Design review of a nanobody against a putative transcriptional regulator

The target is a putative transcriptional regulator from Gammaproteobacteria, possibly a single domain of it.

Target sequence: MDLGQRVARVKQQNIALKPKEFQLLLLLVQNQGRVFHRDELLNKIWGYEAFPSTRTVDNHILHLRQKLPSLNIETHRGVGYRLREEQK

Starting nanobody, numbered sequentially along the chain: EVQLVESGGGLVQPGGSLRLSCAASGYTVSSYVMGWYRQAPGKGREFVAAIFTSGLTAYADSVKGRFTISRDNSKNTVYLQMNSLRAEDTAVYYCAAWERGSIRPAYWGQGTQVTVSS

The predicted pose of the binder on its target:
Amino acid sequence: MDLGQRVARVKQQNIALKPKEFQLLLLLVQNQGRVFHRDELLNKIWGYEAFPSTRTVDNHILHLRQKLPSLNIETHRGVGYRLREEQK
Amino acid sequence: EVQLVESGGGLVQPGGSLRLSCAASGYTVSSYVMGWYRQAPGKGREFVAAIFTSGLTAYADSVKGRFTISRDNSKNTVYLQMNSLRAEDTAVYYCAAWERGSIRPAYWGQGTQVTVSS
């Protein structure tokens, strides 16, 4: 249920997500509060067989922030990203 | 045991409409994420649409505005309404269900063929 509480506050009902944006959102929502290293995200979403870089991760995070502005995706400088749990 | 059974595929003219259904057993359709993928001849399986427990829906860019995913909890069924169909939509459509802890579907249906041809 808590997955739905943060997402349900999003003012957009029907959003267009690229396949990797959908997978990234799903991973973050499944593991709220966990900091993911950029290399971990790259490996889990894209694997090592493609030619993306960690900049690809950053661009997808940017697009998720733009599409879902009410989600609190934090940047952990030098490390990666985390979706914050619902505030206290 | 989880089973997903698709129906509603068929032959349709360009510009036409179809409604796909995915009846679930052993899995409550509102319990997590469900969605649709498709596989055209000679291509890999690609994301089409998903619905989250919250009711948030997400679509591939190629189908947004033409396809609508929905669910009916009383029938334990997820739907894909496909409007303004194009030849490029020709594919086998698969219902997919996720479990917590996975970013890839845990369960798949058998697929239903959609053919868009004049």

All structures and outcomes described here are computed predictions, and none comes from an experiment.

The first mutant, W98L+S102F in the binder's CDR3, is predicted to bind more weakly than the starting design. It removes one aromatic ring and adds another further along the loop. Neither design settles into a reliable position on the target, so contacts cannot explain the difference. The starting design remains the parent.

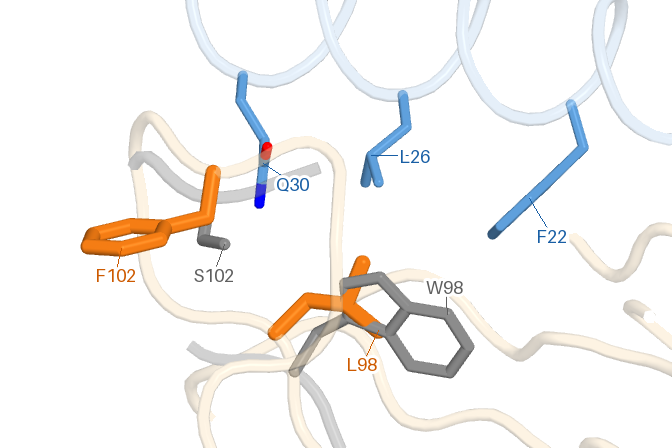
W98L+S102F near target F22, L26 and Q30, with old side chains in gray, new ones in orange and target residues in blue. These views use one predicted model apiece and draw its polar contacts as dashes; the description keeps to bonds found in a majority of the models.

R104F, also in CDR3, is predicted to be deleterious. It exchanges a flexible, positively charged side chain for a hydrophobic ring. The placement of the binder is still too uncertain to suggest a cause, and the mutation is dropped.

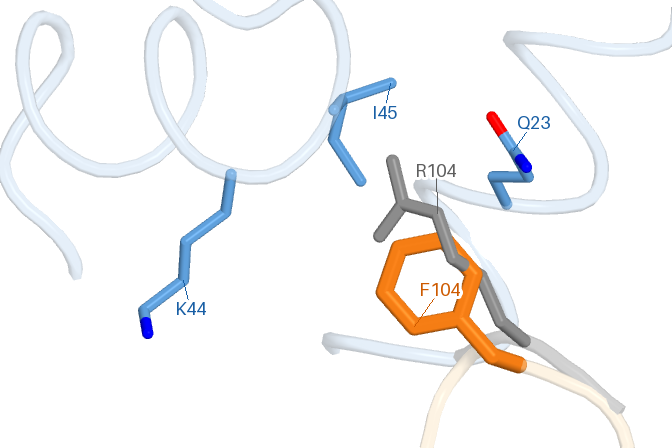
R104F with target Q23, K44 and I45.

Predicted affinity is higher for F52L+Y59I in CDR2, which becomes the parent. A defined complex now emerges: binder L52 rests on target F22, while binder I59 lies against target A16 and forms a backbone hydrogen bond with target L17. Isoleucine is β-branched and favors an extended backbone, which may help it pair with this target strand, although the effects of the two mutations cannot be separated.

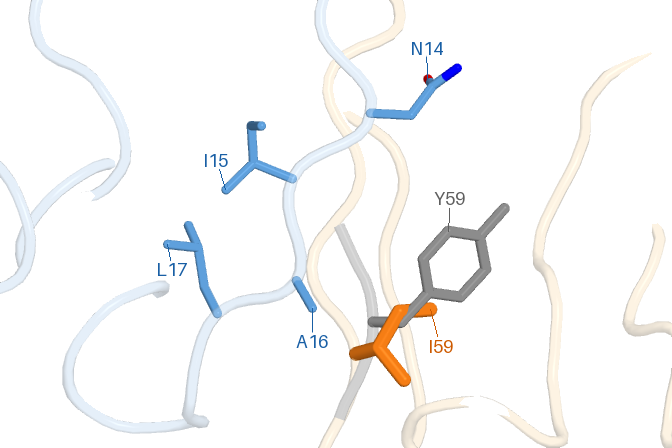
Y59I beside target N14, I15, A16 and L17.

A58V is predicted to be beneficial and is carried forward. Like the alanine before it, this CDR2 valine touches target L17 and F22, and neighboring binder T57 gains a hydrogen bond to the backbone of target N14. The larger side chain probably fills the hydrophobic space more fully while steadying the extended backbone.

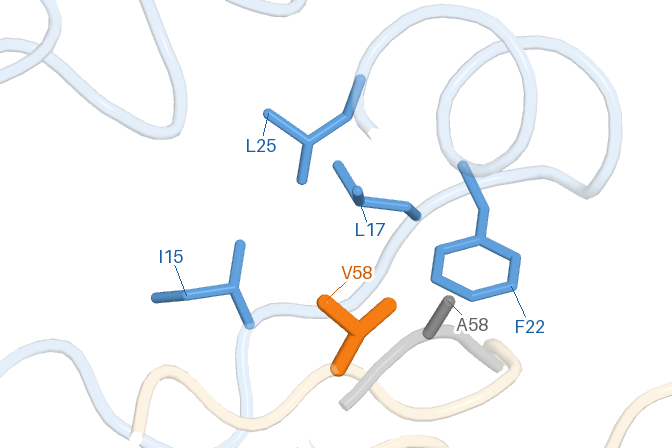
A58V among target I15, L17, F22 and L25.

The mutant V33T+L52F+L56Q+T57S is predicted to bind more tightly, and all four mutations are kept. In CDR1, T33 trades valine's contact with target L26 for a hydrogen bond to target Q30. Binder L52, which in the parent lies against target L25, L26 and V29, reverts to a phenylalanine touching L25 and V29. Binder Q56 leaves target L68 and bonds to the backbone of target Q12, while binder S57 preserves threonine's hydrogen bonds with target Q13, N14 and I15.

Elsewhere, the backbones of binder D61, I69 and E99 gain bonds to target L17, N14 and Q30 respectively, and binder T68 loses its bond to target N14. The broader polar network may explain the gain, but no single mutation can be credited.

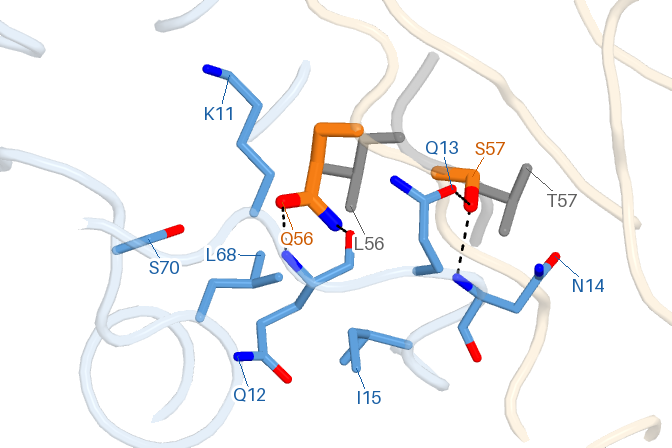
T57S and L56Q with target K11 through I15, L68 and S70.

S54T is predicted to be advantageous and joins the parent. The CDR2 serine only grazes target K11 and E86, whereas threonine packs against target L71 and bonds through its backbone to K11. Its added methyl group plausibly seats the loop against the leucine. Nearby, binder S57 gains a backbone bond with target Q12 as binder Q56 gives up its own bond to that residue.

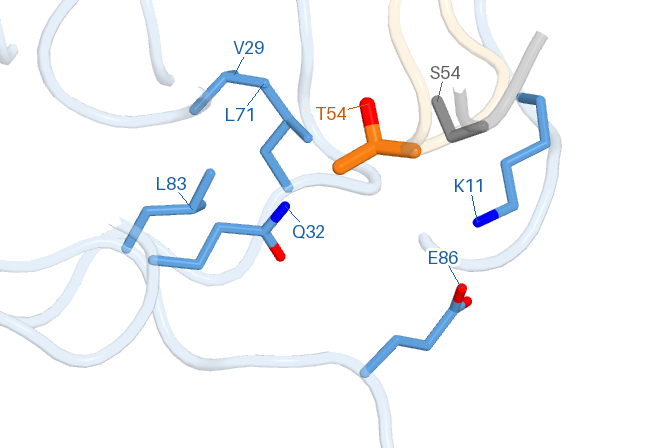
S54T with target K11, V29, Q32, L71, L83 and E86.

With F52R, predicted affinity is much lower. In the parent, binder F52 covers target F22, L25, L26 and V29, the hydrophobic face of a helix, and with arginine no dependable complex is modelled. The likely cause is that a charged group loses its water on this surface and finds no polar partner in return. F52 stays.

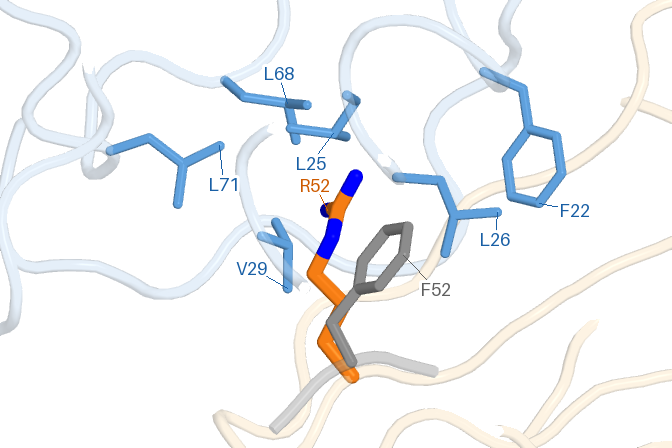
F52R overlaid on the parent's pose, near target F22, L25, L26 and V29.

A50Y+T53V+G55N+I59M, all in CDR2, is predicted to be severely damaging and is discarded. In the parent, binder A50 sits against target F22, binder T53 brushes target V29 and Q32, the backbone of binder G55 bonds to target Q13, and binder I59 pairs with the target strand. The mutant cannot be placed with confidence. Tyrosine may crowd target F22, and methionine may support the strand less well, but any of the four could be responsible.

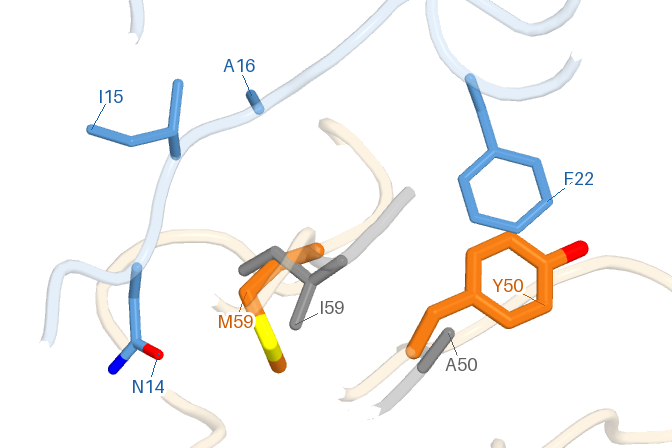
I59M and A50Y with target N14, I15, A16 and F22.

On its own, G55S is predicted to bind more weakly, so glycine is retained. The backbone bond to target Q13 survives, but the neighbors rearrange. Binder S57 loses its backbone pairing with target Q12 and picks up contacts with target Q13 and N14, while binder Q56 bonds to Q12. This suggests that the loop prefers a shape that glycine adopts most easily.

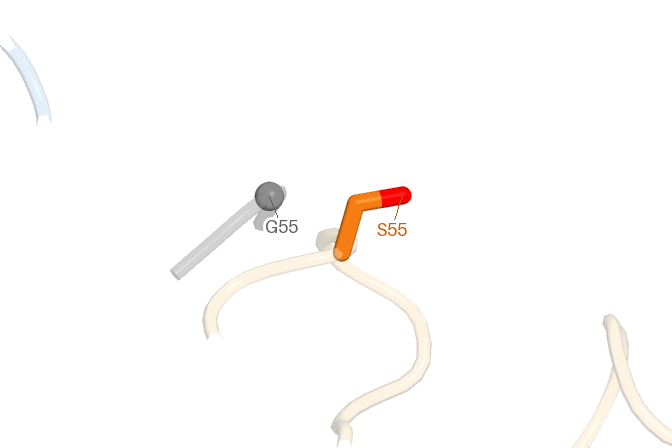
G55S, with no target residue near enough to be drawn.

Q56T+I59V+G101N+I103W is predicted to be strongly deleterious, and the parent stands. Binder T56 touches target Q12, giving up the contacts that the parent's glutamine makes with target L68, S70 and L71. Binder V59 keeps the strand contacts of isoleucine. In CDR3, N101 loses glycine's backbone bonds to target Q30 and N31, and W103 shifts from target L26 and L27 to Q23, K44 and I45. The bulkier residues may push CDR3 out of place, though their share of the loss is not isolated.

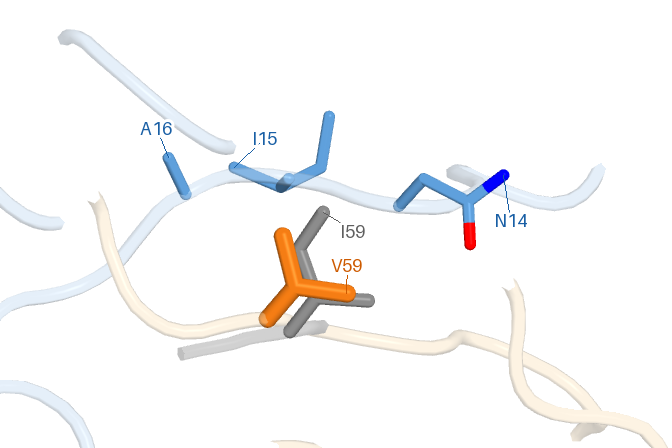
I59V beside target N14, I15 and A16.

Reverting a single position with Q56L lowers predicted affinity. Binder Q56 lies against target L68 and L71 and hydrogen-bonds to target S70, while leucine only skims target L25, L68 and L71. Further away, binder T33 loses its bond to target Q30, and binder G101 bonds differently to that residue. Glutamine, which is kept, seems to suit this mixed surface because its methylenes can pack while its amide reaches the serine.

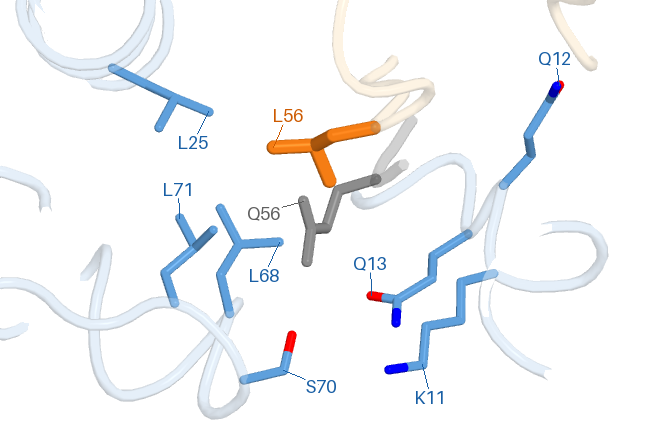
Q56L with nearby target residues including L25, L68, S70 and L71.

T53W+G55S+I59Y+G101S is predicted to bind far more weakly and is not adopted. Binder W53 gains packing against target V29, and binder Y59 keeps the backbone pairing but no longer covers target A16. The serines at binder positions 55 and 101 lose the glycines' backbone bonds to the target. Binder S57 also loses its backbone pairing with target Q12 and N14, and binder T33 its bond to target Q30. Replacing both glycines may disturb CDR2 and CDR3 at once.

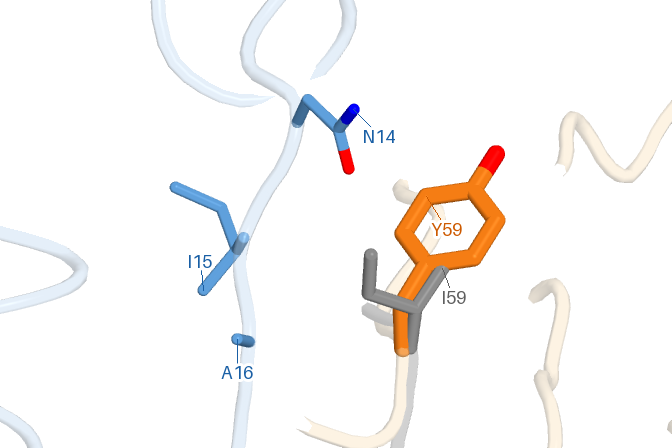
I59Y beside target N14, I15 and A16.

Predicted affinity is also far lower for T33V+G55R+I59H+G101K, leaving the parent unchanged. Binder V33 touches target L26 but cannot form threonine's bond to target Q30, and binder R55 finds no lasting contact. Binder H59 keeps the backbone pairing without touching target A16, while binder K101 retains a bond to target Q30 but not N31. Binder S57 again loses bonds to target Q12 and N14, suggesting that the combination frays this end of the paired strands.

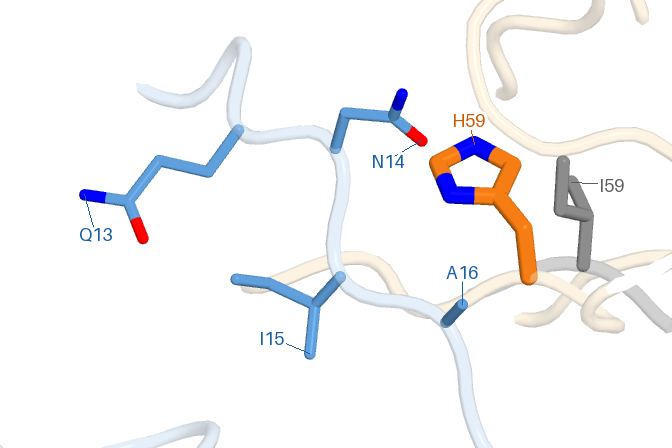
I59H with target Q13, N14, I15 and A16.

G55R alone is predicted to be damaging and is set aside. The backbone bond to target Q13 remains and no other contact changes, so the contacts do not explain the result. Since small serine and large arginine are both disfavored, the backbone freedom of glycine is a more likely explanation than any particular side-chain clash.

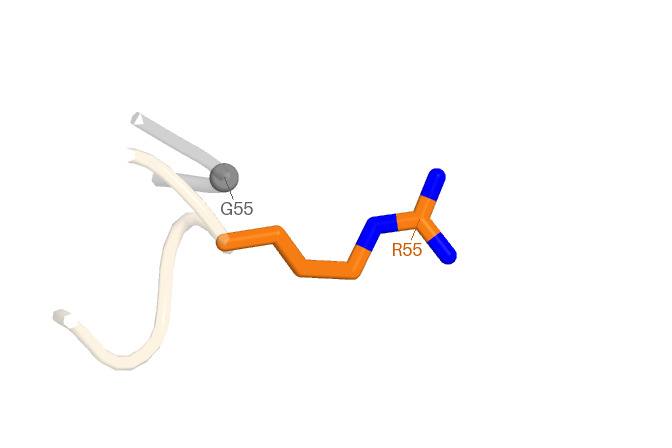
G55R, with no target residue within drawing distance.

The pair T54H+I103L is predicted to bind more weakly and is not carried forward. Binder L103 still touches target L26 and L27, but binder H54 loses threonine's hold on target K11 and L71. Binder T33 and G101 lose bonds to target Q30, and binder S57 loses its pairing with target Q12. A poor fit of the histidine ring is plausible, although the different branching of leucine may contribute.

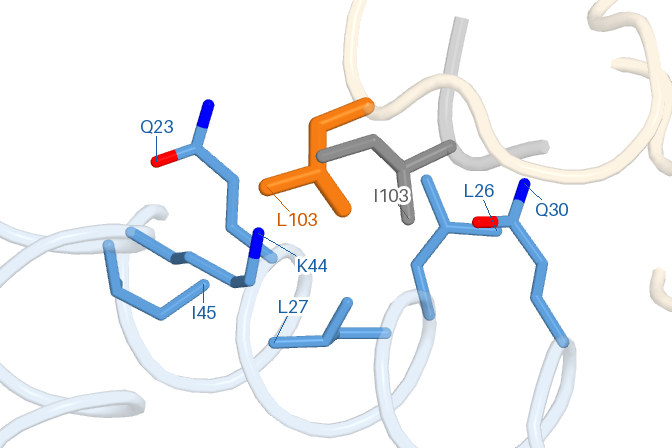
I103L near target Q23, L26, L27, Q30, K44 and I45.

I103V is predicted to be highly deleterious, so isoleucine stays. Binder I103 packs against target L26 and L27, whereas valine, one carbon smaller, makes only glancing contact with them and their neighbors. Hydrogen bonds are also lost across the site, from binder T33, S57 and D61 to target Q30, Q12 and L17 respectively. The reach of this CDR3 side chain appears to help set the position of the whole binder.

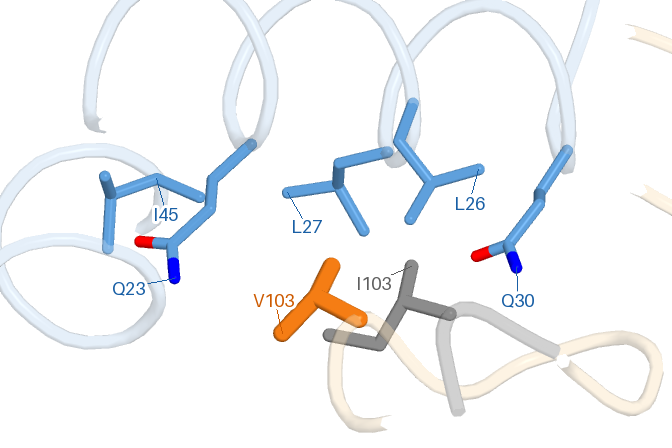
I103V near target Q23, L26, L27, Q30 and I45.

For F52K+G101Q, predicted affinity is much lower, and neither mutation is kept. No credible binding arrangement remains. The mutant replaces both the ring that covers the target helix and the glycine whose backbone bonds to target Q30 and N31. As with arginine, a charge at binder position 52 is a likely cause, though G101Q may add to the loss.

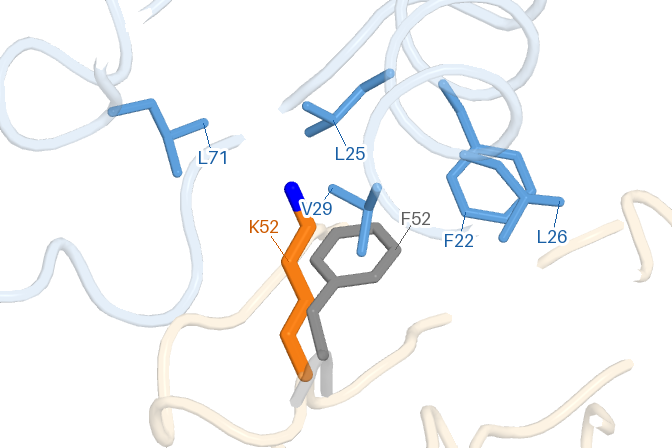
F52K overlaid on the parent's pose, near target F22, L25, L26, V29 and L71.

S57L+W98M is predicted to be very damaging and is rejected. In the parent, binder S57 hydrogen-bonds along target Q12 to I15, and binder W98 covers target F22 and L26. The mutant has no well-defined position on the target. Leucine may be too bulky and nonpolar for the serine's site, and methionine lacks the broad face of tryptophan, but neither change is tested alone.

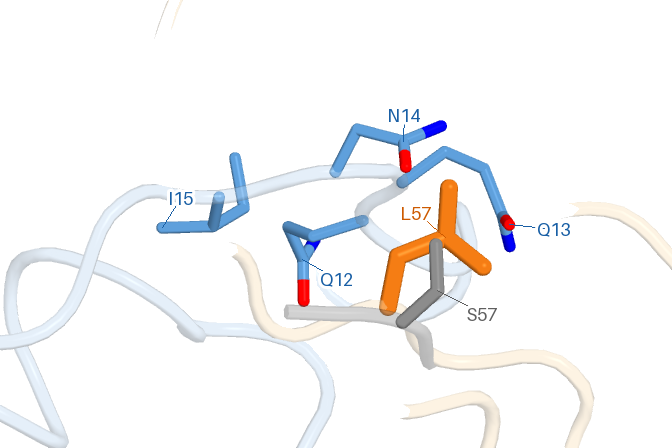
S57L overlaid on the parent's pose, beside target Q12, Q13, N14 and I15.

The best design overall is the parent established by S54T. It differs from the start by V33T+S54T+L56Q+T57S+A58V+Y59I, with phenylalanine restored at position 52. It is predicted to bind far more tightly than the starting nanobody, although confidence in the modelled interface is only moderate.

Final sequence: EVQLVESGGGLVQPGGSLRLSCAASGYTVSSYTMGWYRQAPGKGREFVAAIFTTGQSVIADSVKGRFTISRDNSKNTVYLQMNSLRAEDTAVYYCAAWERGSIRPAYWGQGTQVTVSS

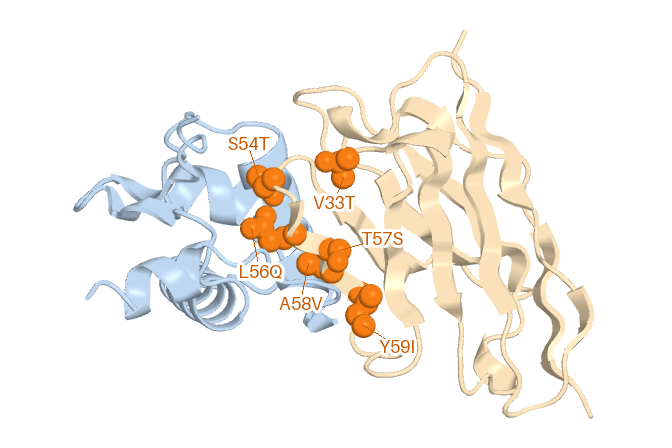
The whole final complex, with the target in pale blue, the binder in pale orange and side chains that differ from the start as orange spheres.

The predictions favor a binder that runs its CDR2 backbone alongside target Q12 to L17. The preferred segment has a small polar serine at binder position 57 and β-branched hydrophobic residues at 58 and 59, with support from framework residues D61, K64, T68 and I69. Just before it, the binder does best with threonine at 54 against target L71, glycine at 55, and glutamine at 56 reaching target S70. Single mutations support the choices at 54, 55, 56 and 58, while those at 57 and 59 rest on combined mutants.

The predictions also favor hydrophobic cover for the target helix from F22 to V29, supplied by binder F47, A50, F52, V58, W98 and I103. At the end of that helix, target Q30 takes hydrogen bonds from binder T33 and the backbones of binder E99, G101 and S102. The clearest things to avoid in the binder are a positive charge at 52, a side chain at 55, leucine at 56 and a shorter residue at 103. Added bulk at 50, 54 or 57 and replacement of W98 or G101 also look unfavorable, but that evidence comes only from mutants with several changes.